# Nanobody design against a YwbE family protein

The target was a bacterial protein of the YwbE family. Its modelled binding site consisted mostly of beta strands and adjoining loops.

Target sequence: MDGRKRSDIKPGARVQVVQKQDQRSGKLTEGVVERILTNSATHPHGIKVRLVGGVVGRVKAIIS

Starting nanobody: EVQLVESGGGLVQPGGSLRLSCAASGFTFSSNTMSWVRQAPGKGLEWIGRIEKDGDTAYNPSLKSLVTISRDNSKNTLYLQMNSLRAEDTATYYCATIVRVTDYFSRSYWGQGTTVTVSS

Modelled complex:
């Protein structure tokens, strides 16, 4: 699943995100969702989350 | 290789206190945000809090009165102090961090967990 729908993402989900500084490189950070930061139901660039470990990024893939 | 090892869990009576430790190796501990999470039997993961490299903390509001997170960068060790424990605090407690694996990929790492049992 891509990460553009907030309802597809739950705290505790394993995801891959792209941080703002990594948008050009496409560098992925894989981790577990601590908190969903986007309030809207959808976002064209992916729902913004904070991962356990403090990283903030937009979801590009939901792993599990 | 990245390793996180939690310790200090055990059996405690309601109202008691415990301090958990997380020994870290294989990455630059002093430069990383460290987190505590827990999982009660049959339940999902619950975030407890995090501590930034400069010592700033953030906590789950529902647990704020229960816990204090600290770090000792000279010992590569993260701590979780828990007070006034209740049966609902029975869980496996994990420390976690995110570490750069390659130039294009970072990953979260978790310890094996340490189990805290609060008997009523």
């Amino acid at each position: 699943m891509d990460g553009r729908k907030r309802s597809d993402i739950k705290p505790g989900a394993r995801v891959q995100v792209v941080q703002k500084q990594d948008q050009r490189s496409g560098k992925l950070t894989e981790g577990v969702v601590e908190r969903i930061l986007t309030n809207s139901a959808t976002h064209p660039h992916g729902i913004k989350v904070r991962l356990v470990g403090g990283v903030v990024g937009r979801v590009k893939a939901i792993i599990s | 290789e990245v390793q996180l090892v939690e310790s200090g869990g055990g059996l405690v009576q309601p109202g008691g206190s415990l301090r958990l430790s997380c020994a870290a190796s294989g990455f630059t501990f002093s430069s990383n945000t460290m987190s505590w999470v827990r999982q009660a039997p049959g339940k999902g993961l619950e975030w407890i809090g995090r501590i930034e490299k400069d010592g700033d903390t953030a906590y789950n509001p529902s647990l704020k009165s229960l816990v204090t997170i600290s770090r000792d960068n000279s010992k590569n060790t993260l701590y979780l102090q828990m007070n006034s424990l209740r049966a609902e605090d029975t869980a496996t407690y994990y420390c976690a961090t995110i570490v750069r694996v390659t130039d294009y990929f970072s990953r979260s790492y978790w310890g094996q967990g340490t189990t805290v049992t609060v008997s009523s």

The nanobody's CDR3 lay along a target strand, with Tyr104, Ser106 and Ser108 forming backbone hydrogen bonds to target Leu28 and Glu30. Numbering is sequential along each chain. All structures and binding effects here were computed, and confirming them would take experiments. Each design was built from and compared with the reference, the best design up to that point, initially the starting nanobody.

## Y104N, F105M and R107W

Together, these CDR3 changes made binding far less likely, by the model. They replaced two aromatics that had rested against target Ser25, Leu28 and Glu30, along with the arginine that formed a salt bridge to Glu30. No reliable complex emerged to show which loss mattered.

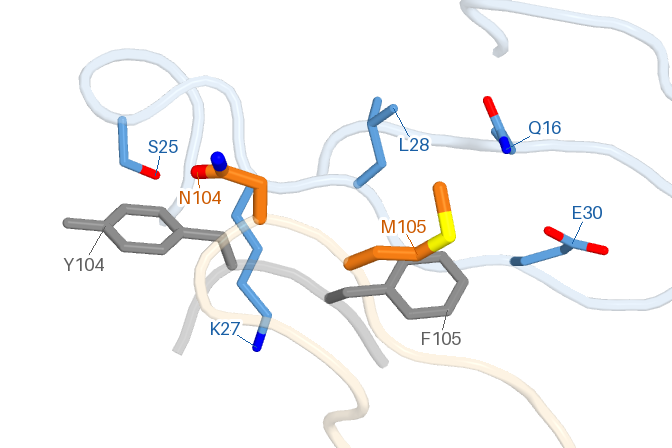
F105M and Y104N near target Ser25, Leu28 and Glu30, with old side chains gray, new ones orange and target residues blue. Dashes in these pictures mark polar contacts in a single prediction; only those that persist from model to model count as bonds in the text.

## S106V and R107H

With S106V and R107H, the model rated the nanobody far less likely to bind. Its placement was uncertain, but valine lacks the hydroxyl that could bond to target Lys27, and mostly neutral histidine is a poor salt-bridge partner for target Glu30.

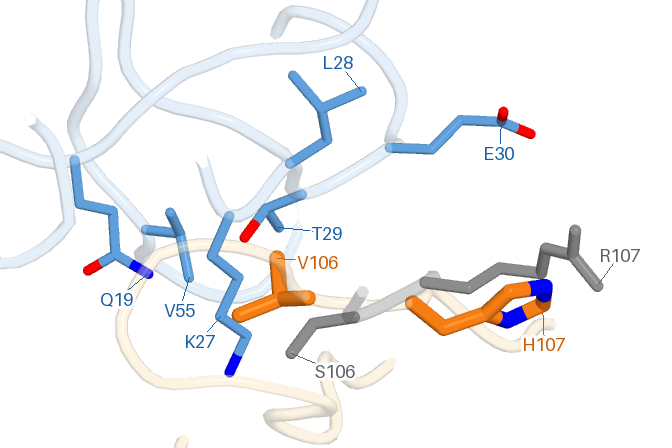
S106V and R107H, laid onto the reference pose, near target Lys27, Thr29 and Glu30.

## S108Y

S108Y alone sharply lowered the predicted likelihood of binding. Binder Ser108 had paired its backbone with target Glu30. A rigid ring may not have fitted there, although the model gave no dependable structure to check.

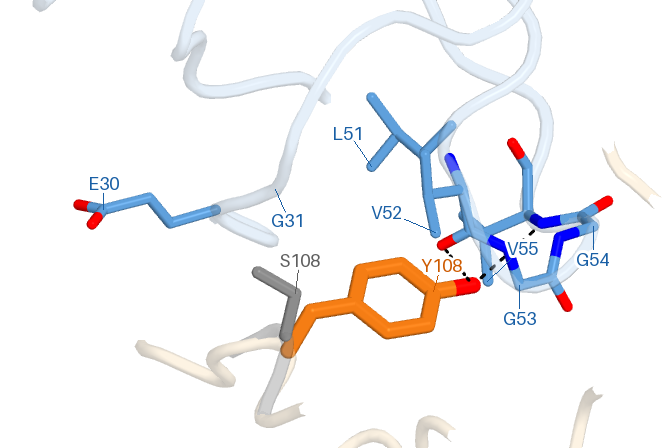
S108Y near target Glu30, Gly31 and Val52.

## T33Y, T102E and S106Q

This design was less likely to bind, by the model. Thr33 in CDR1 had rested on target Gly53, while binder Thr102 had grazed target Lys27 and Ser106 had hydrogen-bonded to it. The larger replacements could not be placed reliably, leaving the cause open.

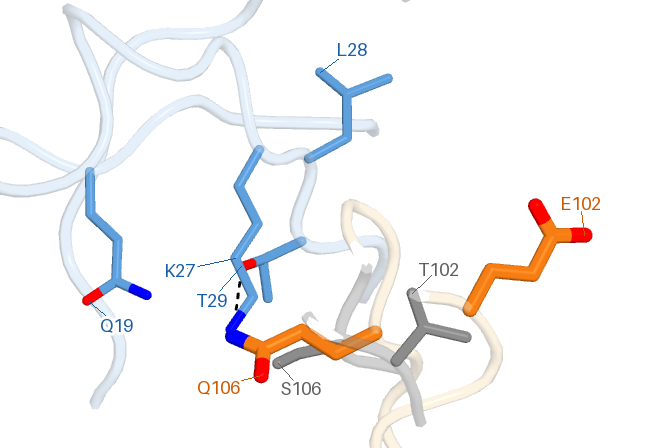
S106Q and T102E near target Lys27, Leu28 and Thr29.

## Y104L

Y104L made the nanobody more likely to bind, by the model, and this design became the reference. Leucine kept the backbone bond to target Leu28 but lay against Lys27, whereas tyrosine had met Ser25. Its aliphatic side chain plausibly suited the hydrocarbon stem of the lysine. Elsewhere, binder Thr33 lost contact with target Gly53, and binder Arg107 came near the similarly charged target Arg14.

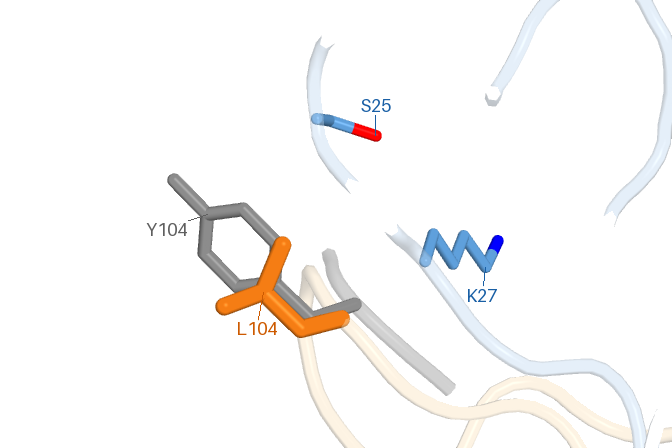
Y104L near target Ser25 and Lys27.

## L104D

The model judged L104D far less likely to bind than the reference. The backbone bond to target Leu28 survived, but the packing against Lys27 disappeared. This suggested that nonpolar contact mattered more here than offering the lysine an opposite charge.

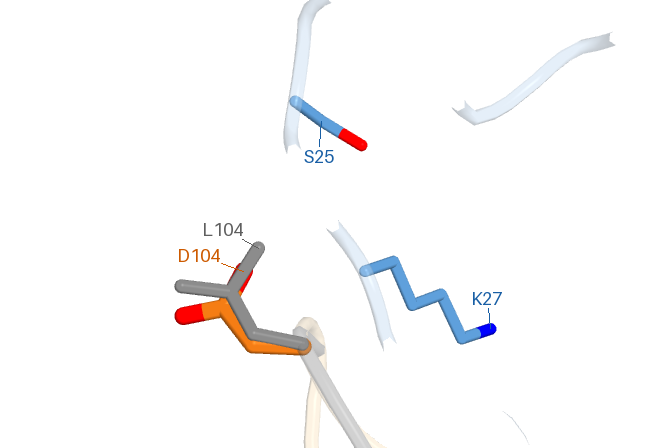
L104D near target Ser25 and Lys27.

## S35Q

Binding became less likely in the model with S35Q in CDR1. Serine had only brushed target Val52 and Gly53, whereas glutamine hydrogen-bonded to the Gly53 backbone. Binder Ser108 also gained a bond to target Arg14. However, binder Trp47 and Ile98 lost their respective contacts with target Glu34 and Val55, which may have outweighed the new bonds.

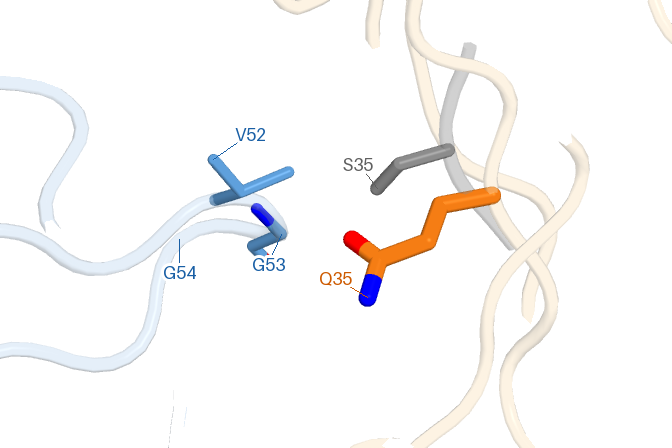
S35Q near target Val52, Gly53 and Gly54.

## S35M, L104H and S106N

These three changes left the design far less likely to bind, by the model. Binder Met35 remained marginal, His104 lost the packing against target Lys27, and Asn106 added a hydrogen bond to target Thr29. Binder Ser108 lost its backbone bond to target Glu30, while Ile98 and Trp110 parted from target Val55 and Val52, suggesting a wider disturbance.

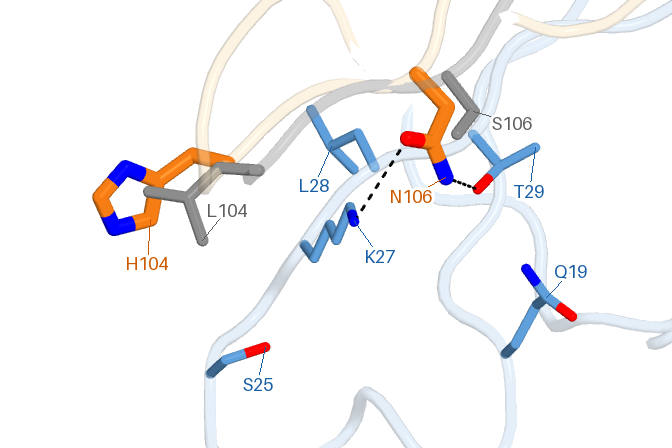
S106N and L104H near target Lys27, Leu28 and Thr29.

## S35F, R100Y and R107K

By the model, this combination was much less likely to bind. Binder Ser35 and Arg100 had made only glancing contacts, whereas Arg107 had both lain against target Glu30 and formed a salt bridge with it. Lysine preserved the charge, but without a trustworthy complex the result stayed unexplained.

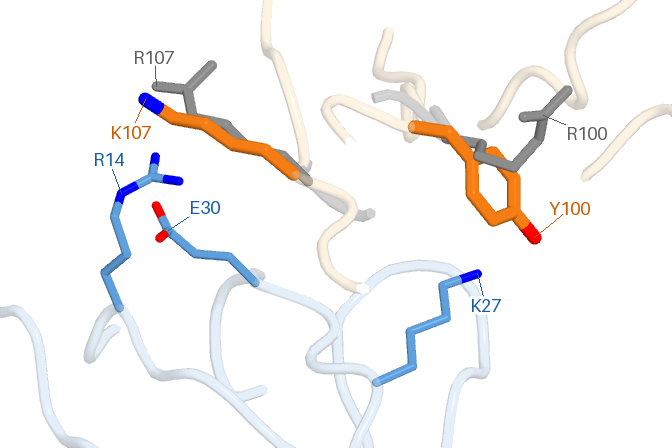
R107K and R100Y near target Arg14, Lys27 and Glu30.

## L104I, F105Y and S106I

The predicted chance of binding fell steeply with these changes. The original residues had lined target Lys27 through Glu30. Isoleucine branches close to the backbone and, at binder position 106, removed a hydroxyl. Either feature could have hurt, but the new arrangement was unresolved.

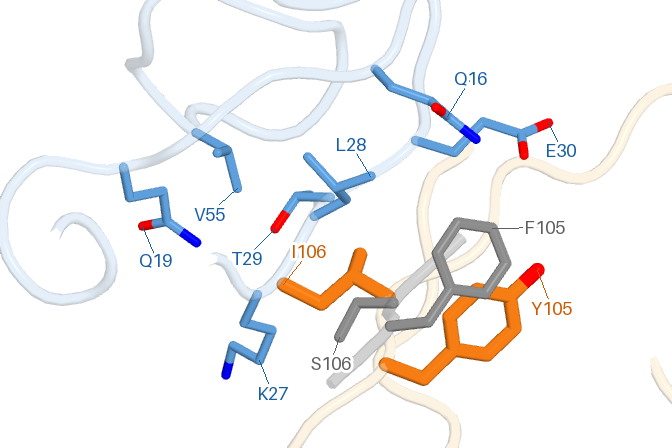
S106I and F105Y near target Gln16, Lys27, Leu28 and Glu30.

## R100A and L104S

Pairing R100A with L104S gave a design far less likely to bind, by the model. Binder Ala100 only skimmed target Lys27, as arginine had. Binder Ser104 kept its backbone bond but lost the Lys27 packing, echoing L104D and offering a plausible cause.

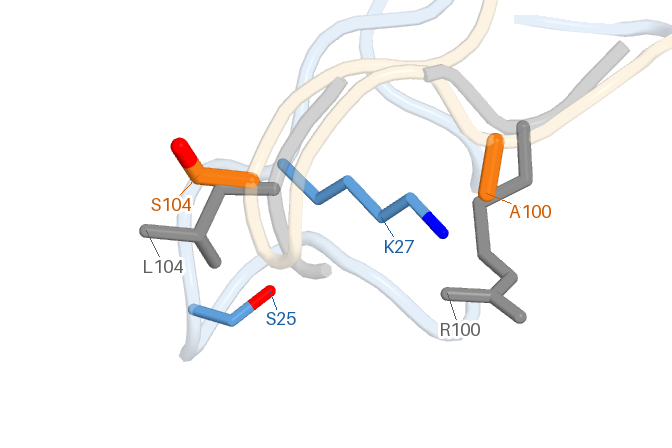
L104S and R100A near target Ser25 and Lys27.

## R50Y, R100D and F105Q

The model found this design far less likely to bind. Arg50 in CDR2 had lightly touched target Gly53 and Gly54, and binder Arg100 had grazed target Lys27. Removing the Phe105 ring from target Leu28 and Glu30 may have cost more, though no reliable structure supported that reading.

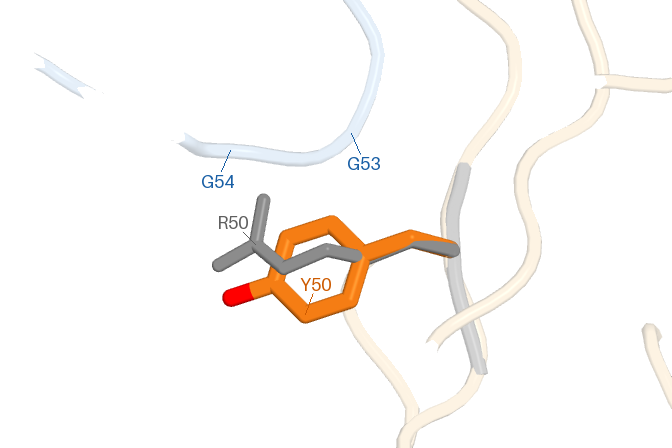
R50Y, laid onto the reference pose, near target Gly53 and Gly54.

## L104D and F105Y

With L104D and F105Y, binding was far less likely, by the model. Binder Tyr105 kept the ring's contacts, reached target Gln16 and hydrogen-bonded to Glu30. Binder Asp104 again lost the packing against target Lys27, a loss that these additions apparently could not offset.

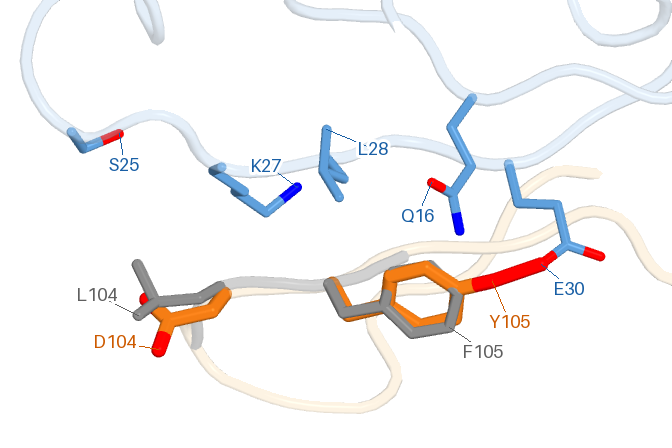
F105Y and L104D near target Gln16, Lys27 and Glu30.

## L104W and S108H

L104W with S108H made the nanobody much less likely to bind in the model. Both put rings at positions whose backbones had bonded to target Leu28 and Glu30. Crowding was a possible cause, but the binding geometry remained uncertain.

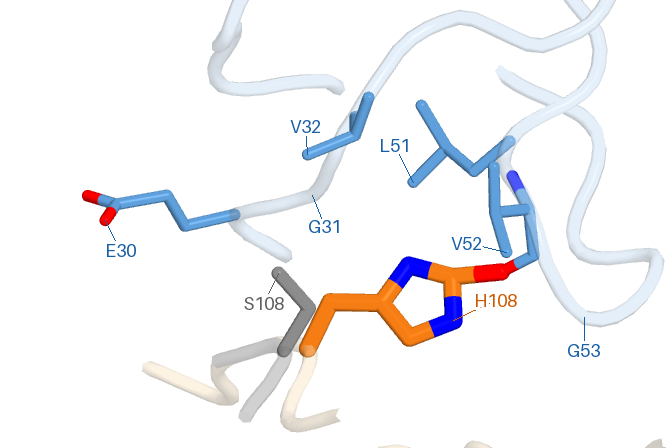
S108H near target Glu30, Gly31, Val32 and Val52.

## F105Y and S108Q

This pair was more likely to bind, by the model, and joined Y104L in the reference. Binder Tyr105 kept phenylalanine's contacts with target Leu28 and Glu30, reached Gln16, and hydrogen-bonded to Gln16 and Glu30.

Binder Gln108 retained serine's backbone bond to target Glu30 and added one from its backbone to Arg14. Its side chain lay over target Gly31 and bonded to the backbones of Val32 and Val52. A flexible amide plausibly reached groups that serine could not, in a space unsuited to rings. Binder Ser106 lost its packing against target Thr29. Neither change was tested alone, so the credit could not be divided.

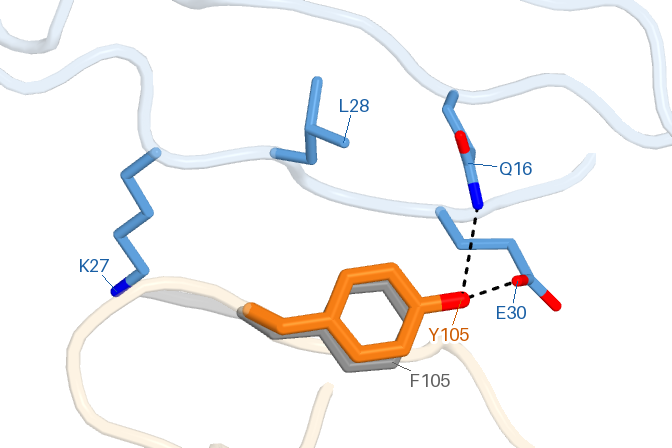
F105Y near target Gln16, Leu28 and Glu30.

## D56T, T102S and D103P

The model rated this design more likely to bind, and all three changes were kept. Binder positions 56 in CDR2 and 102 in CDR3 had no persistent target contact before or after, and position 103 still only brushed target Lys27. Binder Arg100 came near that same lysine, a pairing of like charges. The contacts did not explain the gain, although proline might have stiffened the loop.

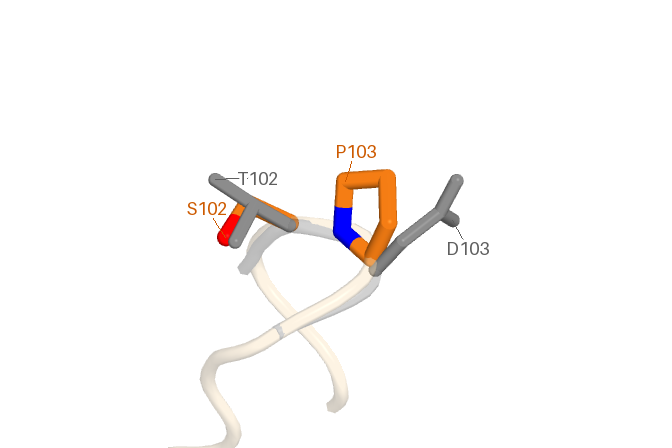
D103P and T102S, with no target residue close enough to be drawn.

## The final design

The best design carried D56T, T102S, D103P, Y104L, F105Y and S108Q. By the model, it was far more likely to bind than the starting nanobody, and its interface was predicted with confidence.

Final sequence: EVQLVESGGGLVQPGGSLRLSCAASGFTFSSNTMSWVRQAPGKGLEWIGRIEKDGTTAYNPSLKSLVTISRDNSKNTLYLQMNSLRAEDTATYYCATIVRVSPLYSRQYWGQGTTVTVSS

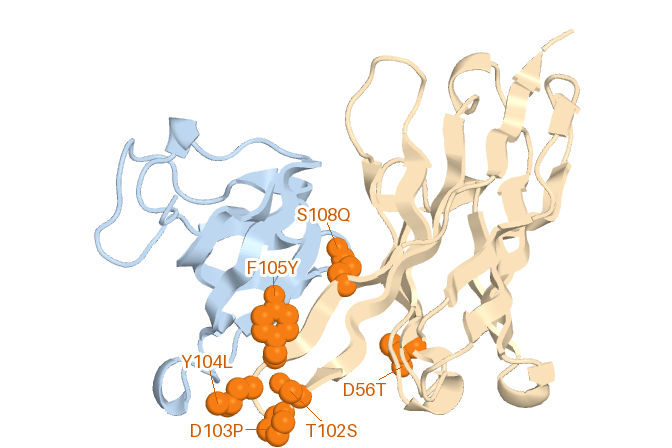
The whole final complex, with the target pale blue, the binder pale orange and side chains that differ from the start as orange spheres.

## What this target wanted from a binder

The predictions favored a CDR3 whose backbone paired with target Leu28 and Glu30 through binder positions 104, 106 and 108. The preferred side chains were leucine at 104 against target Lys27, a small hydrogen-bonding serine at 106, and arginine at 107 opposite target Glu30. Tyrosine at 105 and glutamine at 108 were favored together, adding both packing and hydrogen bonds. Nonpolar support came from binder Val37, Ile98 and Trp110, never varied, against target Thr29, Val32, Val52 and Val55.

The clearest things to avoid, by the model, were aspartate at 104, tyrosine at 108 and, less severely, glutamine at 35. Designs that enlarged Ser106, replaced Arg107 or removed the ring at 105 also fared poorly, though always with other changes present. Extra hydrogen bonds did not rescue designs that had lost the packing against target Lys27 or Val55.